# Side-chain swaps in a minibinder

The target is a phosphoadenosine phosphosulphate reductase domain-containing protein.

Target sequence: MTDKHIVCHSGGHSSALVAIEVARKFGAENVVLLNHDMHFSVEHADIKRFKQEIADYLGLPLTIASRRNATQDQFDVCVEAGAFKVGNGSELCTSRLKTEPFYEWLAANAPPTESVVYYGFDNTPKERERMQRRTGVLGSMGYRTDYPLVTWGDRSILATEEVGIARPSTYETFTHGNCIGCLKAGWQHWYIVYCTRMDIWLKGKWAEEEIGYAIHYDNGQPVYLEDMEPRFASMKAAGVPATEHIPQQRFWAQARKIVPIHDIQQRMDLPCDCHQI

Starting binder sequence: SLKALFNADPEVDKFGEPKSELLEIMQQLAAYQKRRGVNPTPEQTLEQFKIYVRQYGPKELAKQLSDQ

All structures and binding outcomes here are computed predictions, untested by experiment.

## Binder helices 3 and 4 and their surroundings

True or false: Tyr32Asn with Arg36Trp, both in helix 3, weakens the starting binder's hold on the target?

Result: True, predicted binding is far weaker, and no reliable bound arrangement emerges. Binder Tyr32 only grazes target His39, but Arg36 forms salt bridges with target Asp73 and Asp76, despite lying near the like charge of target Lys203. Tryptophan cannot keep those bridges, a plausible cost, though either swap could be responsible. The starting binder remains the parent sequence, the best so far, from which each variant is made.

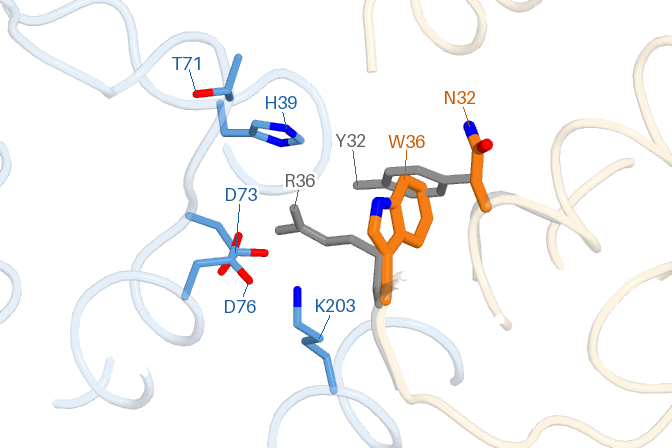
Arg36Trp and Tyr32Asn overlaid on the parent's pose, with old side chains gray, new ones orange, and target His39, Thr71, Asp73, Asp76 and Lys203 blue. In every panel, a dashed line is a polar contact in that particular model; the text counts only contacts that most of the models share.

How would Tyr56Arg, in helix 4, change the interaction with the target?

Result: It is predicted to weaken it greatly. Binder Tyr56 rests against target Phe40 and Ala45 and hydrogen-bonds to the Phe40 backbone. With arginine, the binder cannot be placed with confidence. A flexible, charged side chain is probably a poor substitute for a ring on this nonpolar patch.

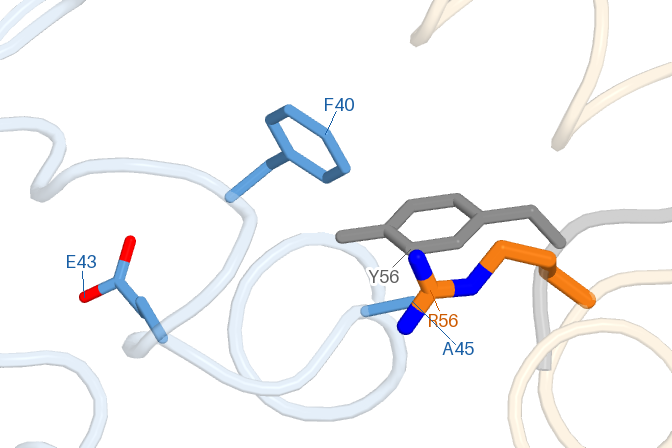
Tyr56Arg beside target Phe40, Glu43 and Ala45.

Imagine a variant differing from the parent sequence only by Gln55Glu in helix 4 and Gln64Phe in helix 5. How would its affinity compare?

Result: Its predicted affinity is lower. Binder Gln55 lies against target His44 and Ala45 and hydrogen-bonds to the Ala45 backbone. Glutamate still touches His44 and bonds to it, but leaves Ala45, perhaps because it lacks the amide's hydrogen-bond donor. Binder position 64 contacts target Phe40 either way, while binder Gln48 loses its hydrogen bond to target Asp199. Neither swap can be blamed individually.

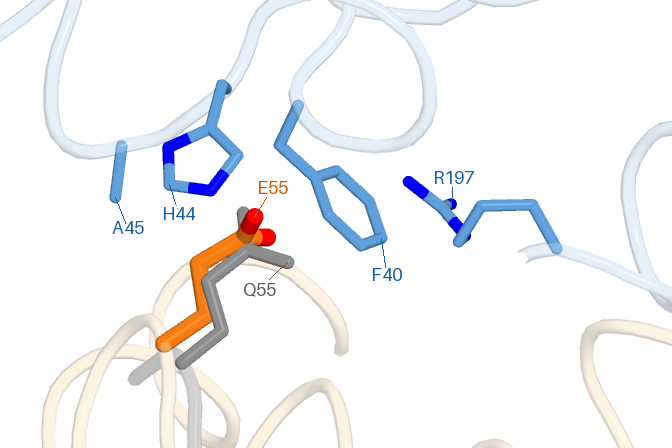
Gln55Glu with target Phe40, His44, Ala45 and Arg197.

How does Ile51Lys, in helix 4, rate: helps, hurts or neutral?

Result: It hurts predicted binding. Binder Ile51 only brushes target Thr196 and Arg197. Lysine adds a hydrogen bond to the Thr196 backbone, and binder Gln55 gains one to target His44, but the bond from binder Gln48 to target Asp199 disappears. That loss, or a positive charge near target Arg197, may outweigh the additions.

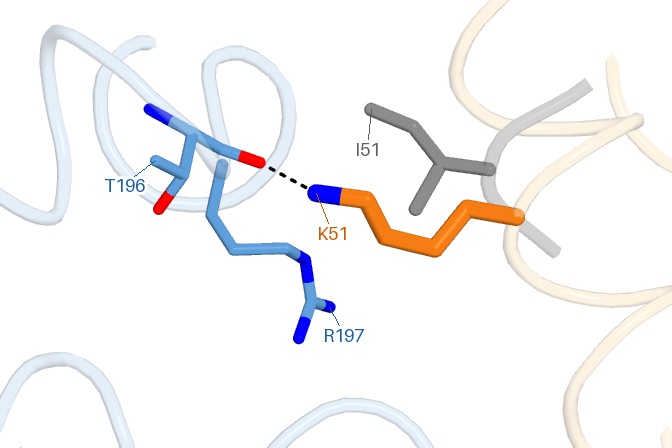
Ile51Lys next to target Thr196 and Arg197.

Does Gln33Tyr in helix 3, paired with Gln48Lys in helix 4, favor or disfavor binding?

Result: The pair strongly disfavors predicted binding, and no dependable complex is modelled. Both binder glutamines face target Asp199: Gln33 touches it lightly, while Gln48 sits against it and forms a hydrogen bond. Lysine might seem a natural partner for aspartate, but opposite charges also need suitable geometry. Its length or the tyrosine's bulk could be the difficulty.

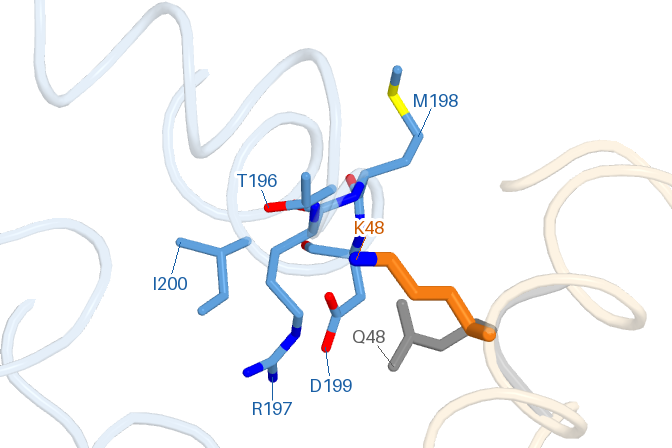
Gln48Lys overlaid on the parent's pose, with target residues Thr196 through Ile200.

True or false: Gly37Pro, in the loop after helix 3, together with Gln55Arg makes a weaker binder?

Result: True, it is computed to be much weaker, with no clear placement on the target. Binder Gly37 has only glancing contact with target Trp206, whereas Gln55 engages target His44 and Ala45. Proline may forbid a backbone shape that glycine allows, and arginine may fit poorly in the glutamine's place. This variant cannot separate the two explanations.

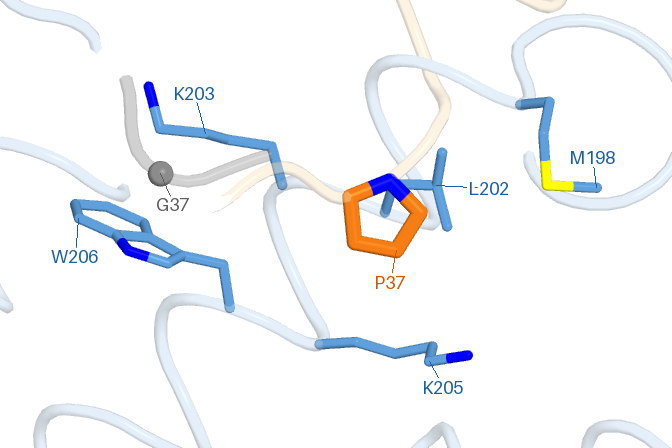
Gly37Pro superimposed on the parent's pose, near target Leu202, Lys203 and Trp206.

How would Tyr32Leu alone change the interaction?

Result: It is expected to weaken it. The binder tyrosine's faint contact with target His39 gives way to a leucine with no consistent partner on the target, and binder Gln48 again loses its hydrogen bond to target Asp199. A ring here may help seat the binder, although the sparse direct contacts do not establish why.

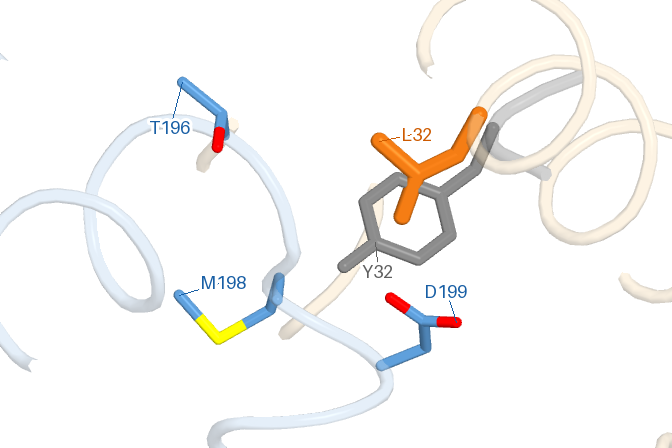
Tyr32Leu with the parent laid onto the variant's pose, showing target Thr196, Met198 and Asp199.

## The binder's tail and the target patches at Phe40 and Asp199

Imagine the parent sequence with just Gln68Val, at its C-terminal end. How would the affinity compare?

Result: Predicted affinity is far lower. Binder Gln68 hydrogen-bonds to target His39 and the backbone of target Ala70 while leaning on target Phe40. The valine variant has no trustworthy bound model. Its short, nonpolar side chain cannot form hydrogen bonds, so the tail probably loses an anchor.

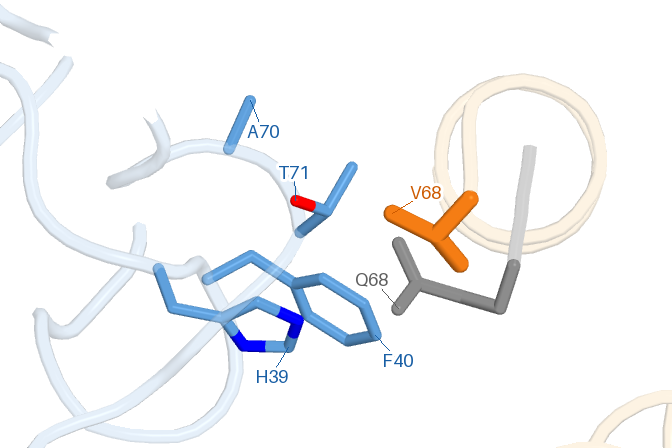
Gln68Val among target His39, Phe40, Ala70 and Thr71.

Does Val38Gly, in the loop after helix 3, combined with Gln68Ile help, hurt or make no difference?

Result: It hurts predicted binding severely, leaving the binder's position uncertain. Glycine removes the side chain that binder Val38 sets against target Leu202 and Lys203. Isoleucine removes the amide that reaches target His39 and Ala70. The outcome fits a need for hydrogen bonding at binder position 68, but the loop swap may contribute too.

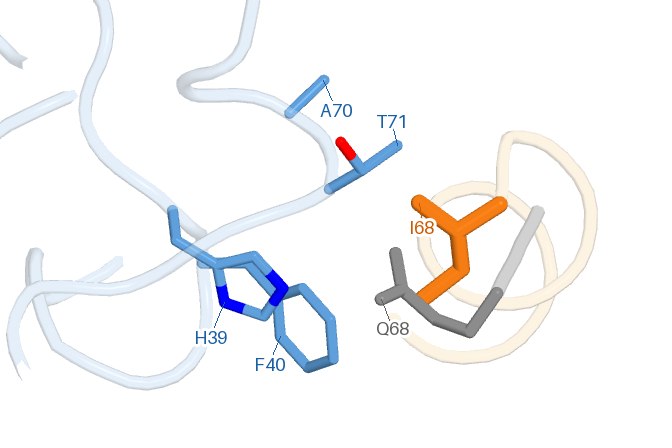
Gln68Ile with target His39, Phe40, Ala70 and Thr71.

Does Gln48Arg on its own favor or disfavor binding?

Result: It heavily disfavors binding in the prediction. Binder Gln48 nestles against target Asp199 and bonds to it, whereas arginine yields no convincing complex. Both variants with a long, positive side chain here fare badly, which suggests limited room or repulsion from nearby target Arg197. The parent sequence is still the starting binder.

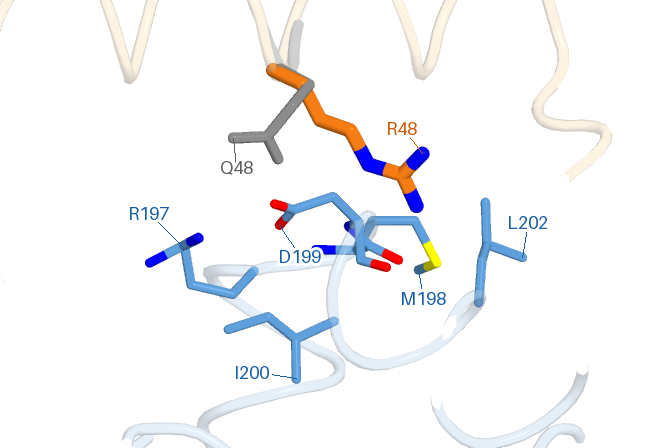
Gln48Arg overlaid on the parent's pose, beside target Arg197, Met198, Asp199 and Leu202.

True or false: Tyr32Phe together with Asp67Ala, in helix 5, makes a weaker binder?

Result: False, it is predicted to be stronger. Where the binder's tyrosine skims target His39, phenylalanine settles against target Phe40. Binder Asp67 has no lasting target contact, and alanine just reaches target Thr71. Binder Arg36 also gains packing against target Lys203. Dropping the hydroxyl may let the ring join a nonpolar cluster, though removing the aspartate's charge could also matter. Both swaps enter the parent sequence.

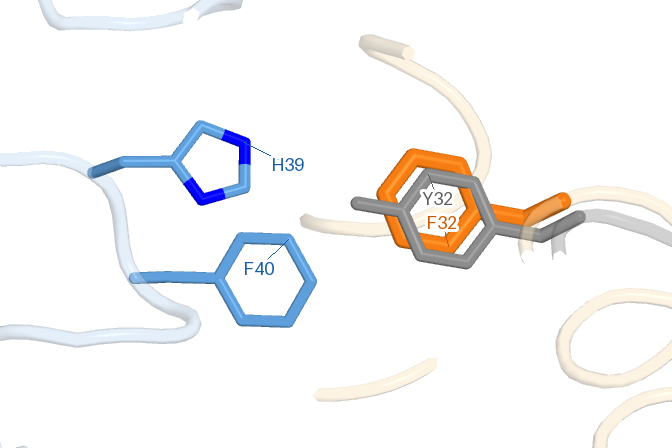
Tyr32Phe beside target His39 and Phe40.

How would Gln55Glu with Gln64Phe change the interaction in this updated parent sequence?

Result: The pair is again predicted to weaken it. Binder Glu55 keeps contact with target His44 but gives up the glutamine's packing and backbone bond at target Ala45. Binder Phe64 touches target Phe40, as glutamine does. New hydrogen bonds, from the binder Arg36 backbone to target Trp206 and from binder Tyr56 to the target Glu43 backbone, apparently do not compensate. Losing Ala45 is common to both versions of this variant and is a plausible cause, though the swaps remain unseparated.

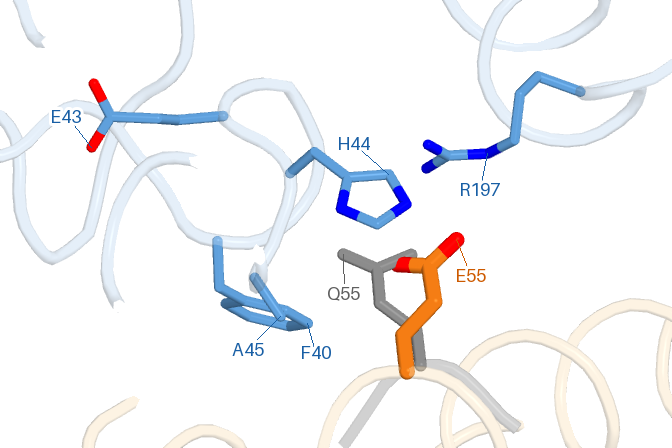
Gln55Glu with target Phe40, Glu43, His44, Ala45 and Arg197.

Imagine a variant whose only differences from the parent sequence are Phe32Gln and Tyr56Val. How would its affinity compare?

Result: Its expected affinity is much lower, and its bound arrangement is unresolved. Both binder rings lie against target Phe40, with Tyr56 also bonding to that residue's backbone and touching target Ala45. A polar glutamine and a small valine probably leave this patch poorly covered, though each one's share is unknown.

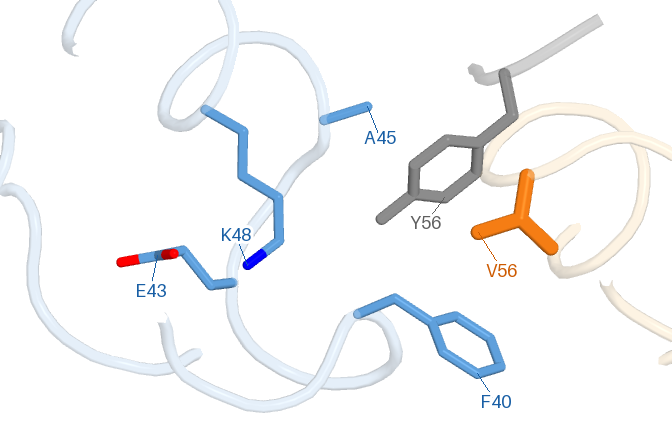
Tyr56Val near target Phe40, Glu43, Ala45 and Lys48.

## Binder residues around target Asp199 and Phe40

How does Pro40Met, in the binder loop before helix 4, rate: helps, hurts or neutral?

Result: It helps predicted binding greatly. Binder Pro40 scarcely meets target Leu202, whereas methionine lies against target Asp199. Other binder residues gain contacts too: Gln33 hydrogen-bonds to target Asp199, Val38 packs against it, and Arg36 hydrogen-bonds to target Ser41. A longer side chain and a freer backbone may together let this region fit more closely. Met40 joins the parent sequence.

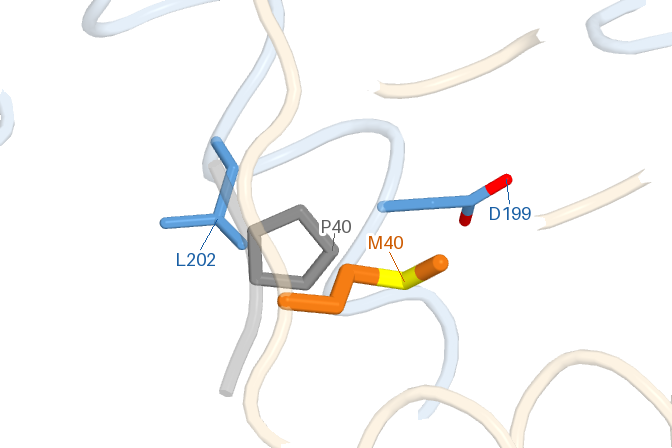
Binder swap Pro40Met with target Asp199 and Leu202.

Does Gln48Thr combined with Gln64Met favor or disfavor binding?

Result: The pair favors predicted binding. In this parent sequence, binder Gln48 spreads across target Arg197, Met198 and Asp199, while threonine rests on Asp199 alone. Binder Met64 keeps the glutamine's contact with target Phe40. Binder Gln55 gains packing against target Ala45, and binder Tyr56 loses its bond to the target Phe40 backbone. Compact threonine may suit a tight site, and nonpolar methionine may suit the aromatic ring, but neither can be credited alone. Both are carried forward.

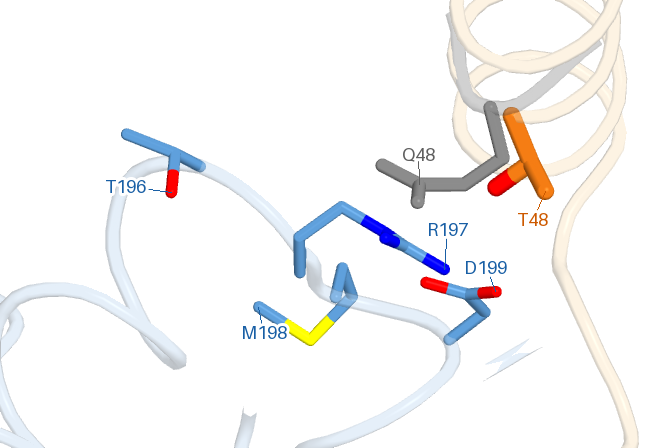
Gln48Thr facing target Thr196, Arg197, Met198 and Asp199.

True or false: Phe32Lys makes a weaker binder?

Result: True, modelled binding is far weaker. Binder Phe32 presses against target Phe40, while lysine finds no stable target contact. Binder Gln33 loses its bond to target Asp199, and binder Val38 its packing there. Binder Arg36 trades its bond to target Ser41 for a salt bridge with target Asp76, and binder Tyr56 regains its bond to the target Phe40 backbone. As with Tyr32Leu, removing the ring seems to disturb contacts beyond its own. The parent sequence keeps Phe32.

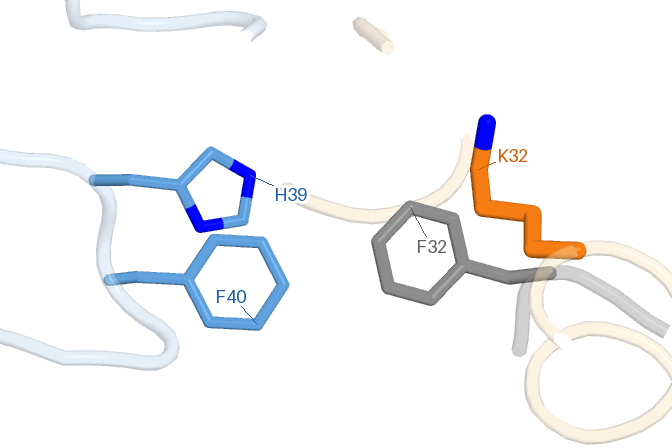
Phe32Lys beside target His39 and Phe40.

## The whole interface

The best design carries Tyr32Phe, Pro40Met, Gln48Thr, Gln64Met and Asp67Ala. It is predicted to bind far better than the starting binder, with a confidently modelled interface.

Final binder sequence: SLKALFNADPEVDKFGEPKSELLEIMQQLAAFQKRRGVNMTPEQTLETFKIYVRQYGPKELAKMLSAQ

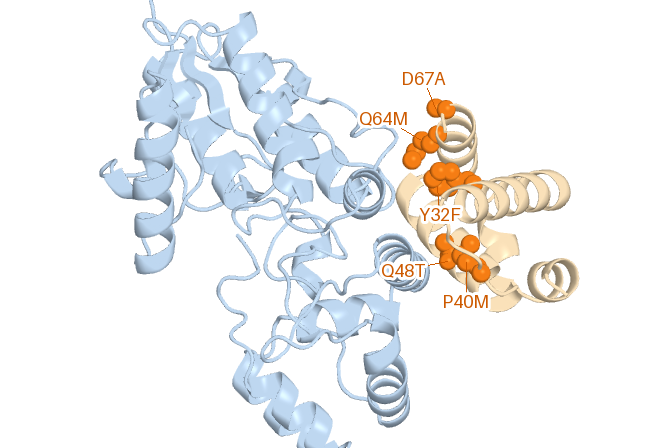
The final complex, with the target pale blue, the binder pale orange and side chains that differ from the start as orange spheres.

The predictions favor a largely aromatic and nonpolar surround for target Phe40, supplied by binder Phe32, Tyr52 and Met64, with Tyr56 alongside on target Ala45. Single swaps support keeping rings at binder positions 32 and 56. At the edges of this patch, the predictions favor glutamines that both pack and hydrogen-bond: binder Gln68 at target His39, Phe40 and Ala70 and, on the evidence of paired swaps, binder Gln55 at target His44 and Ala45.

Around target Asp199, they favor uncharged binder partners: hydrogen bonds from Gln33 and Tyr52, and packing from Val38, Met40 and a compact Thr48. Met40 is the only improvement isolated by a single swap, and Tyr52 is judged on contacts alone. Binder Gln44 and Ile51 extend the packing to target Met198 and Arg197, respectively, while binder Arg36 supplies a positive charge for target Asp73.

The predictions argue against lysine at binder positions 32 and 51, arginine at 48 and 56, leucine at 32 and branched nonpolar residues at 68. Overall, they favor close fit and well-placed neutral hydrogen-bonding groups over added positive charge, even beside a target aspartate.